Researcher: One lysine stands out on this target, a positive charge on the edge of a largely greasy surface, with an acid on the binder facing it. The target is a structural protein from the Bacillus cereus group, and the binder is a nanobody. Here are the two chains, each numbered straight through from its first residue.

Target: TDIWLSFSELNSSPGLEAENEGKTTNVMYQVDIWSMAPIKTQLKSAVQAAMKKLSFQRLSTYPDYEMDTKIYRYGFRFVTEIIN

Starting nanobody: QVQLQESGGGLVQAGGSLRLSCAVSGSGFWILITDWYRQAPGKQRELVASLTIDDRTKYADSVKGRFTITRDNAKNTVYLQMNSLKPEDTAVYYCHAEALLLLGNPPTEDYWGQGTQVTVSS

The two are predicted to dock like this:
């Protein structure tokens, strides 16, 4: 296929903390859309909506284009807070 | 598109173990959630275990502590490890996935496997 997604964990850190124990963990993820053609806004929006349904919060986005391979990339940084 | 194939079912004695596999194949999609459901004769289909893309899990109360859902991304396969099996676990087990289609308009679609029989004898 000429279009695909990748999903990677970047880091985790303590989230909500009680006086004597951690209650949650914040986990940061990178999601990338890769395409041989310009990436449509509908797909960008669909990815964001799917992640929001799974309780991820978008932190940032990063459009990119690889000149050497002529591959378009649209990256998201997401975070979620999970209960320990 | 998305194809789900269950395997690993069979007949097992009470107290025994089985591991179910759900192999995912196809292209043009992105799996967000993979679930196991089961349906015993005369009963409604029920969620057994759920696994998100970021490895969060949920389990039915009746299987908590006995069943474990895991994923092997290299094999595109999700597993259900079933330990301490009881006759009440007898059912057809179905793999289910929610997936984002990459080349279409629908935001997500549901896919089901054909099921695998698990029978637990006393």
């Amino acid at each position: 296929t000429d279009i695909w997604l990748s999903f990677s964990e970047l880091n985790s850190s303590p989230g909500l903390e009680a006086e004597n124990e951690g209650k949650t963990t914040n986990v940061m993820y990178q999601v990338d859309i890769w395409s041989m053609a310009p990436i449509k806004t509908q797909l960008k929006s669909a990815v964001q909506a799917a992640m929001k349904k799974l309780s991820f919060q978008r932190l940032s986005t990063y459009p990119d284009y690889e000149m050497d391979t002529k591959i378009y990339r649209y990256g998201f940084r997401f975070v979620t807070e999970i209960i320990n | 598109q998305v194809q789900l194939q269950e395997s690993g079912g069979g007949l097992v004695q009470a107290g025994g173990s089985l591991r179910l596999s759900c192999a995912v194949s196809g292209s043009g999609f992105w799996i967000l959630i993979t679930d196991w459901y089961r349906q015993a004769p005369g009963k409604q289909r029920e969620l057994v275990a759920s696994l998100t893309i970021d490895d969060r899990t949920k389990y039915a109360d009746s299987v908590k502590g006995r069943f474990t859902i895991t994923r092997d991304n290299a094999k595109n396969t999700v597993y259900l490890q079933m330990n301490s099996l009881k006759p009440e676990d007898t059912a057809v087990y179905y793999c289910h996935a929610e997936a984002l289609l990459l080349l279409g308009n629908p935001p997500t679609e549901d896919y089901w496997g054909q099921g695998t029989q698990v029978t637990v004898s006393s």

What holds them together?

Modeller: In the model, the nanobody's E98, in CDR3, forms a salt bridge with the target's K53. Around that pair the contact is mostly hydrophobic. From CDR3, L100 lies against the target's A46 and V47, while L102 covers I3, W4 and L5. From CDR1, W30 meets L5, F7, V31 and M51. In CDR2, the R56 side chain hydrogen-bonds to the backbone of the target's L54. All of this is computed, not measured: the structures are models, and every verdict on binding comes from how a structure predictor rates the interface.

Researcher: Start with T108I, near the end of CDR3. T108 has no steady contact with the target. Does a greasy side chain help there?

Modeller: The change is predicted to be neutral, so the starting design remains the running best. I108 does reach the target's A50, but one more small hydrophobic contact probably adds little to a surface already rich in them.

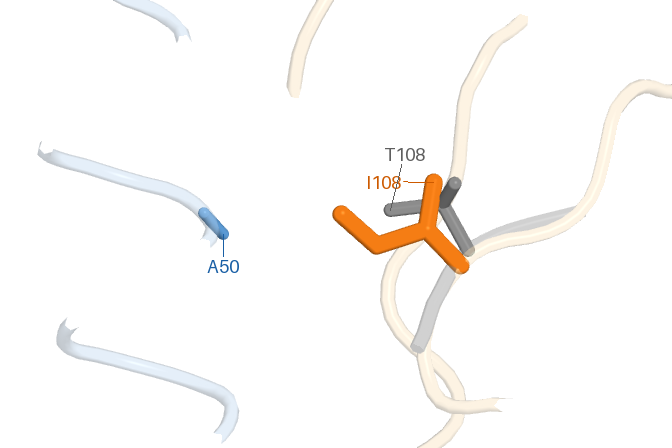
T108I on the nanobody, with the old side chain in gray, the new one in orange and the target's A50 in blue. In every panel, a dashed line is a polar contact in that particular model; some don't hold up in repeat predictions, and the text doesn't count them.

Researcher: Next, L32I in CDR1. L32 sits against the target's A50 and L54. Does the branched isomer do the same job?

Modeller: Much the same: the mutant is predicted to bind about as well, and the running best is unchanged. I32 keeps A50 and loses L54. The two side chains are equally greasy and similar in size, which likely explains the small effect.

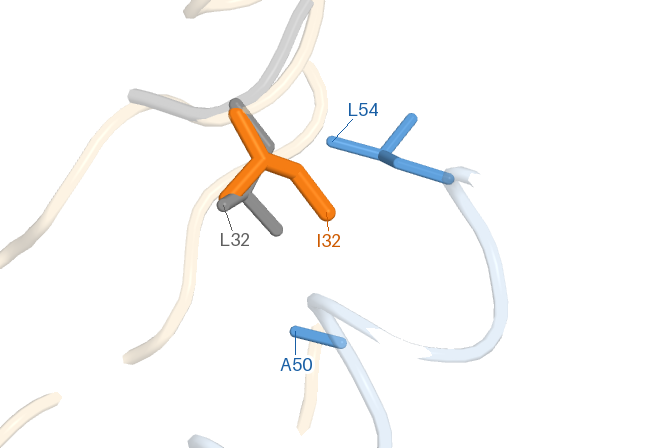
L32I beside the target's A50 and L54.

Researcher: Now D54W in CDR2. D54 lies against the target's F7, Y29 and F56, two of them phenylalanines. Would tryptophan suit that company better?

Modeller: The mutant is a poorer predicted binder, and the running best stays put. The model doesn't settle on a placement, so there are no new contacts to read. Tryptophan is far bulkier than aspartate, and the space here may not accept it.

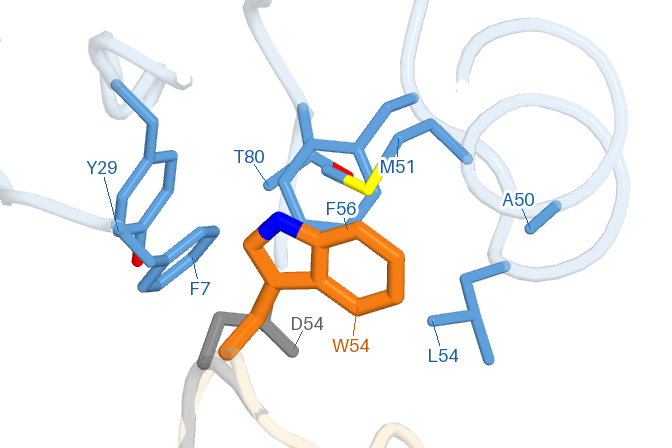
D54W laid onto the earlier design's pose, near the target's F7, Y29 and F56.

Researcher: Take a double change in CDR3, L100R+L102F. L100 touches the target's A46 and V47, and L102 touches I3, W4 and L5.

Modeller: This pair is predicted to be strongly deleterious, so neither change is kept. Again the model gives no trustworthy pose. A charged arginine facing alanine and valine is a plausible problem, but the two changes come together and the blame can't be divided.

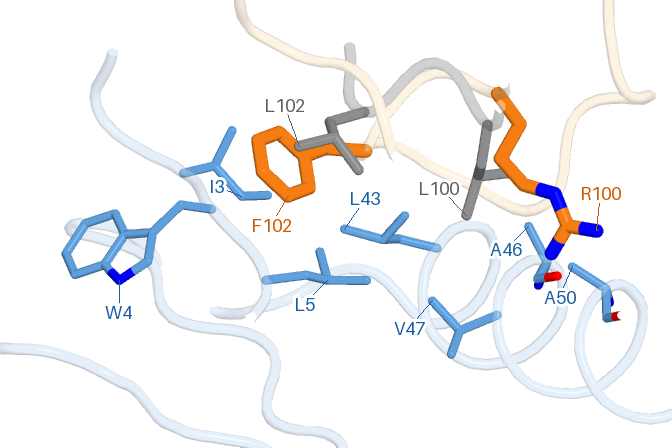
L100R and L102F laid onto the earlier design's pose, near the target's I3, W4, L5, A46 and V47.

Researcher: Then try position 102 alone, with L102V. It stays hydrophobic and only gets smaller.

Modeller: It is still a poorer predicted binder, and L102 stays in the running best. The mutant's pose is too uncertain to list contacts. Valine is shorter than leucine, so it probably fills the space by I3, W4 and L5 less well.

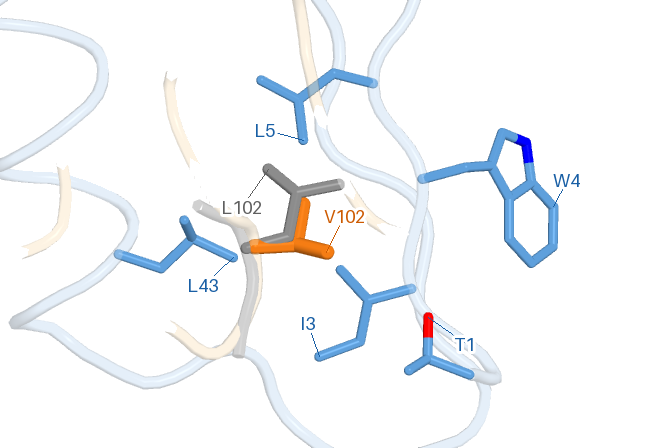
L102V near the target's I3, W4 and L5.

Researcher: Back to CDR2 with D54G, which removes the side chain that meets the target's F7, Y29 and F56.

Modeller: This mutant is a better predicted binder and becomes the running best. G54 itself keeps only a faint touch on F7 and Y29. Elsewhere, the nanobody's T52 now rests on the target's L54, and R56 gains a hydrogen bond to T80. Those polar and greasy gains may outweigh what is lost, though the contacts don't prove it.

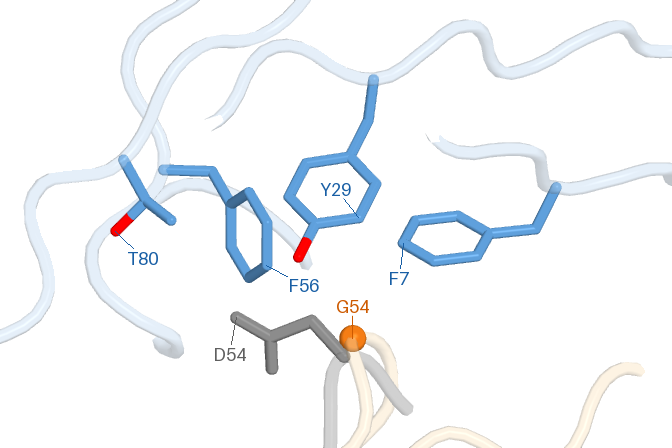
D54G near the target's F7, Y29, F56 and T80.

Researcher: With G54 in place, consider T52L+G54F, both in CDR2. T52 rests on the target's L54, and G54 grazes F7 and Y29. This makes the loop much greasier.

Modeller: The double mutant is a far poorer predicted binder, and the running best keeps T52 and G54. Yet the contacts look generous: L52 stays on L54, and F54 covers F7, Y29 and F56. The nanobody's I53 shifts from F7 to M51 and L54, and R56 loses its bond to T80. More greasy contact evidently isn't enough; the bulk may disturb its neighbours, but the pair can't be separated.

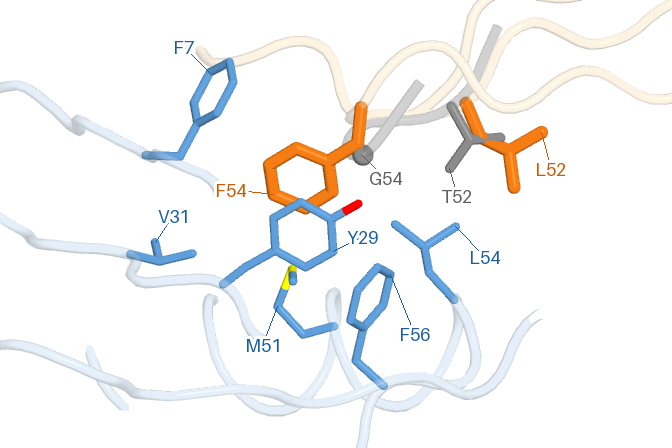
T52L and G54F near the target's F7, Y29, L54 and F56.

Researcher: What about R56L, also in CDR2? R56 hydrogen-bonds to the backbone of the target's L54 and to T80.

Modeller: The change is predicted to be deleterious, so R56 stays. L56 rests on the target's I82, but both hydrogen bonds go. Leucine's side chain can't make them, and that is the likeliest cost.

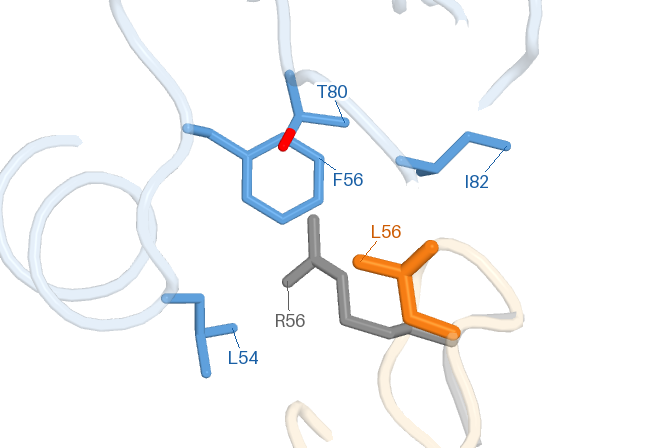
R56L near the target's L54, T80 and I82.

Researcher: Another pair, T52R+P107A, one in CDR2 and one in CDR3. T52 rests on the target's L54, and P107 on A46.

Modeller: Together these are predicted to be beneficial, and both enter the running best. The R52 side chain hydrogen-bonds to the backbone of L54 and lies against F56, whereas A107 has no steady contact. I53 adds M51 and L54, but R56 gives up its bonds to L54 and T80. Arginine's long, polar side chain plausibly helps, although no mutant tests either change alone.

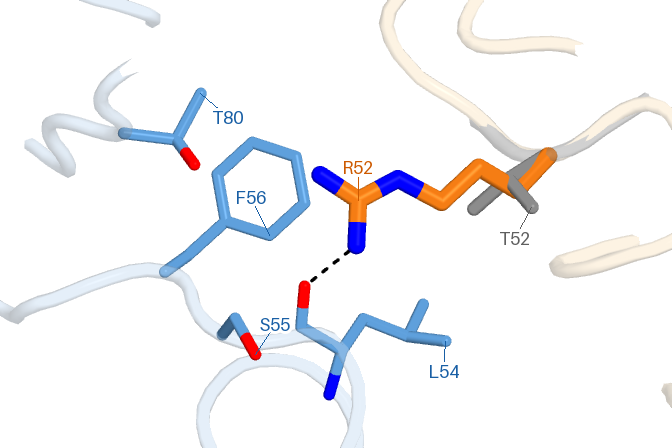
T52R near the target's L54 and F56.

Researcher: With R52 and A107 present, G54D restores the original aspartate. G54 only grazes F7 and Y29. Glycine was preferred before; is it still?

Modeller: No, the preference flips. The mutant is a better predicted binder, and D54 returns to the running best. It lies against F7, Y29 and F56 again, and R56 recovers its bond to T80, while I53 loses M51, L54 and F56. The new positive charge at R52 may make an acid nearby more welcome, but the contacts don't establish that.

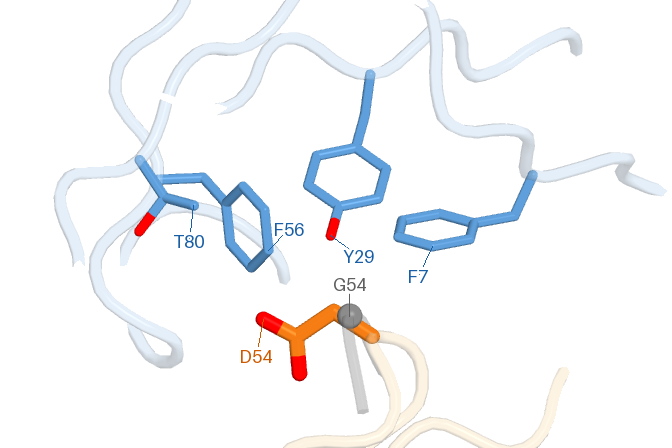
G54D near the target's F7, Y29, F56 and T80.

Researcher: Then how does D54L do? It swaps the acid for a greasy side chain of moderate size, beside the same F7, Y29 and F56.

Modeller: Far worse: this mutant is predicted to be strongly deleterious, and D54 stays. L54 still covers the target's F7 and Y29, and I53 picks up M51 and L54. However, W30 loses V31 and R56 loses T80. Giving up the polar group probably matters more than the greasy contact gained.

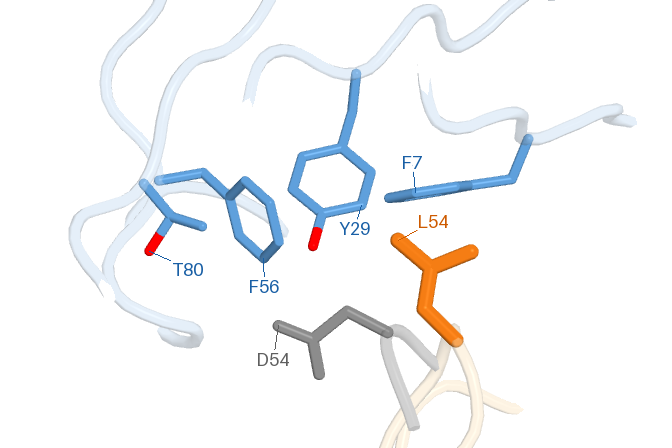
D54L near the target's F7, Y29, F56 and T80.

Researcher: Turn to CDR1 and W30F. W30 spans the target's L5, F7, V31 and M51, so a smaller ring should give up some of that.

Modeller: It does, yet the change is predicted to be neutral, and the running best keeps W30. F30 holds only L5 and F7. L102 gains W4, while L32 loses A50. The ring stays aromatic and greasy, which may be enough at this spot.

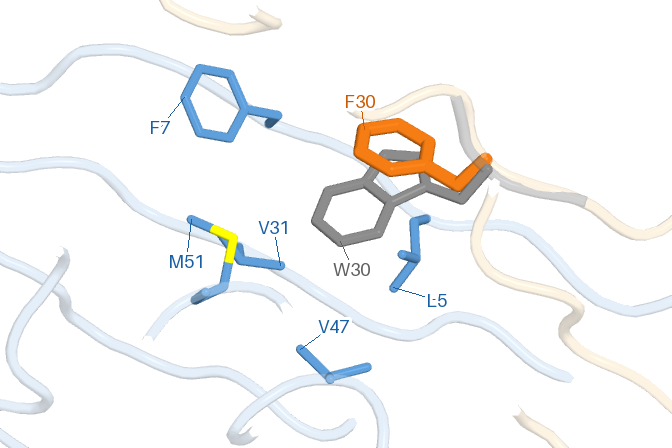
W30F near the target's L5, F7, V31 and M51.

Researcher: S27T, also in CDR1, adds one methyl group. S27 makes only a faint contact with the target's T1.

Modeller: The mutant is predicted to be no better and no worse, so S27 stays. T27 rests more firmly on T1, but a single small contact at the rim probably carries little weight.

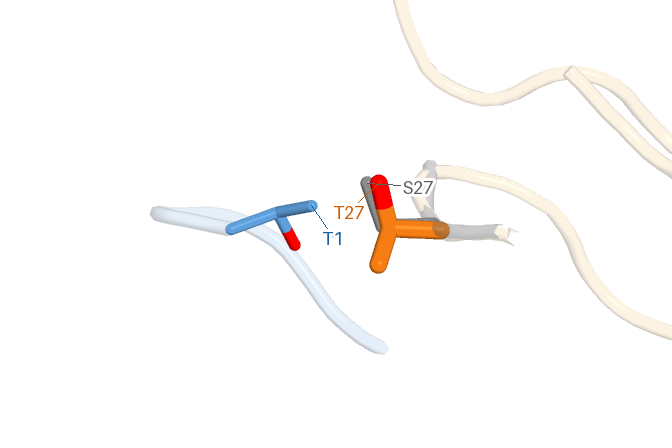
S27T beside the target's T1.

Researcher: In CDR3, L100Y puts a larger, partly polar ring where L100 meets the target's A46 and V47.

Modeller: It is a far poorer predicted binder, and the running best holds on to L100. Y100 touches A46 and A50 but loses V47, and P106 moves onto A46. Tyrosine is bulkier and more polar than leucine, a likely mismatch for this small, greasy patch.

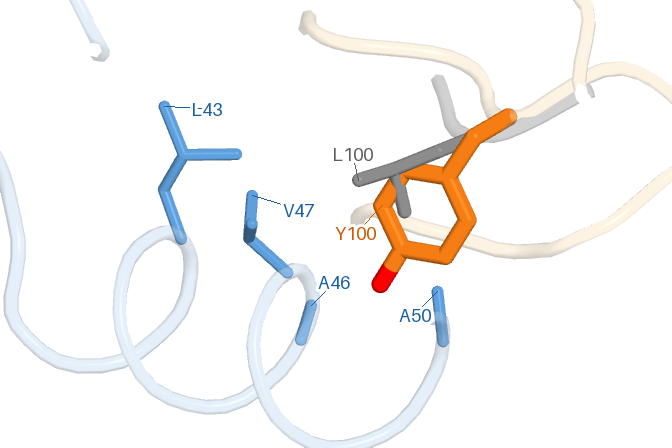
L100Y near the target's A46, V47 and A50.

Researcher: Now a harsher test of position 30: W30E, a negative charge in place of the ring that covers L5, F7, V31 and M51.

Modeller: Even this is predicted to be neutral, and W30 remains in the running best. E30 touches only L5. L102 gains W4 and L32 loses A50, as in W30F. So an aromatic ring isn't essential here after all; this position seems to add little, despite its many contacts.

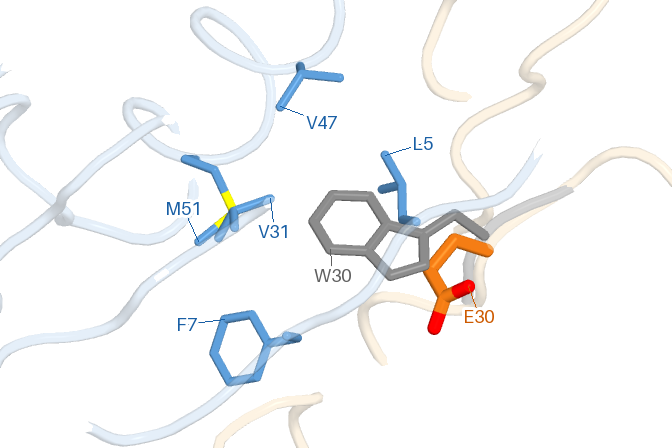
W30E near the target's L5, F7, V31 and M51.

Researcher: S27Y offers a much larger side chain than threonine did, at the serine that grazes T1.

Modeller: The prediction doesn't move, and neither does the running best. Y27 still only grazes T1, so the added size finds little to hold.

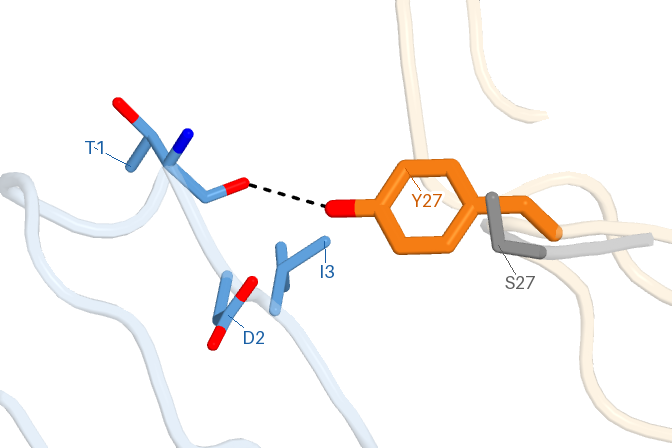
S27Y near the target's T1.

Researcher: E98D goes straight at the salt bridge with the target's K53. The charge stays, but the side chain is shorter.

Modeller: The mutant is predicted to bind about equally well, and E98 stays. D98 has no steady contact, so the salt bridge is gone, probably because aspartate is too short. T108 now hydrogen-bonds to K53, which may compensate.

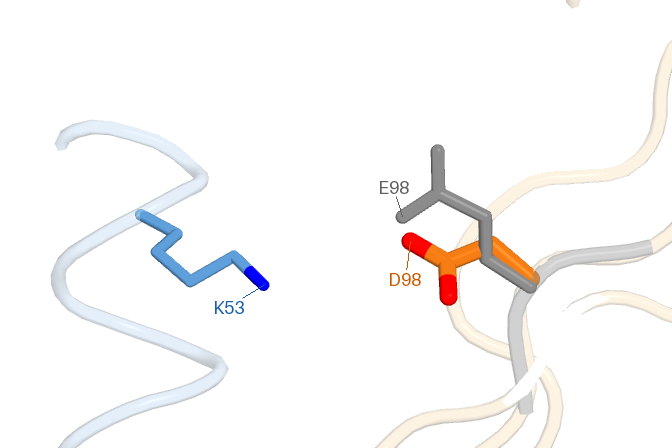
E98D near the target's K53.

Researcher: And F29S, in CDR1? F29 has no steady contact with the target.

Modeller: The change is predicted to be neutral, and the running best is unchanged. S29 touches nothing either, although L32 loses A50 and L102 loses I3. With no direct contact at stake, a small effect is unsurprising.

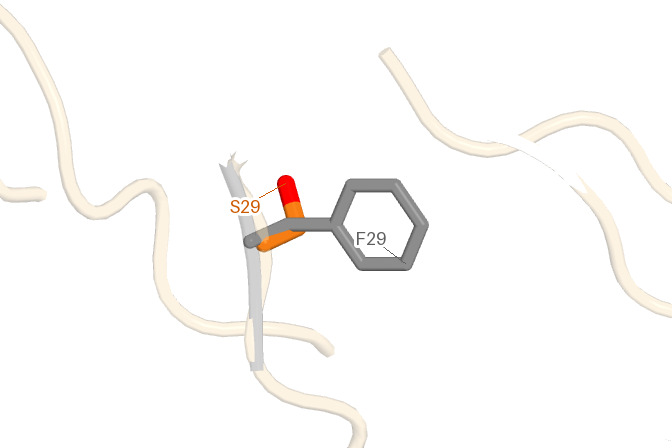
F29S on the nanobody, with no target residue close enough to be drawn.

Researcher: Which design stands at the end, and how does it differ from the start?

Modeller: It is the one with R52 and A107, with D54 back as it began. It is a far better predicted binder than the start, and its modelled interface is confident.

Final nanobody: QVQLQESGGGLVQAGGSLRLSCAVSGSGFWILITDWYRQAPGKQRELVASLRIDDRTKYADSVKGRFTITRDNAKNTVYLQMNSLKPEDTAVYYCHAEALLLLGNPATEDYWGQGTQVTVSS

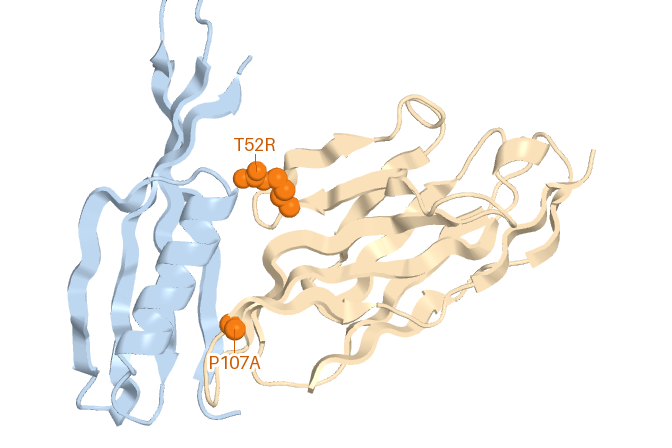
The whole final complex, with the target in pale blue, the nanobody in pale orange and the changed side chains, R52 and A107, as orange spheres.

Researcher: So what does this target want from a binder?

Modeller: The predictions favor leucines at 100 and 102 in CDR3, where the target offers A46 and V47, then I3 and L5. Valine at 102 and tyrosine at 100 both cost binding in the model, so greasy character alone isn't enough; size and shape count too.

In CDR2, they favor a side chain at 56 that can hydrogen-bond near the target's L54 and T80; arginine does this and leucine can't. Arginine at 52 looks useful for the same reason, but it is tested only alongside P107A. At 54, keep aspartate when R52 is present; glycine does better with T52. Avoid large greasy residues there: tryptophan and leucine both fail, as does phenylalanine when paired with T52L.

Positions 27, 29, 30, 32, 98 and 108 tolerate the changes tried, so they are the freer places to vary. The broader lesson is that a longer list of contacts doesn't guarantee a better predicted binder.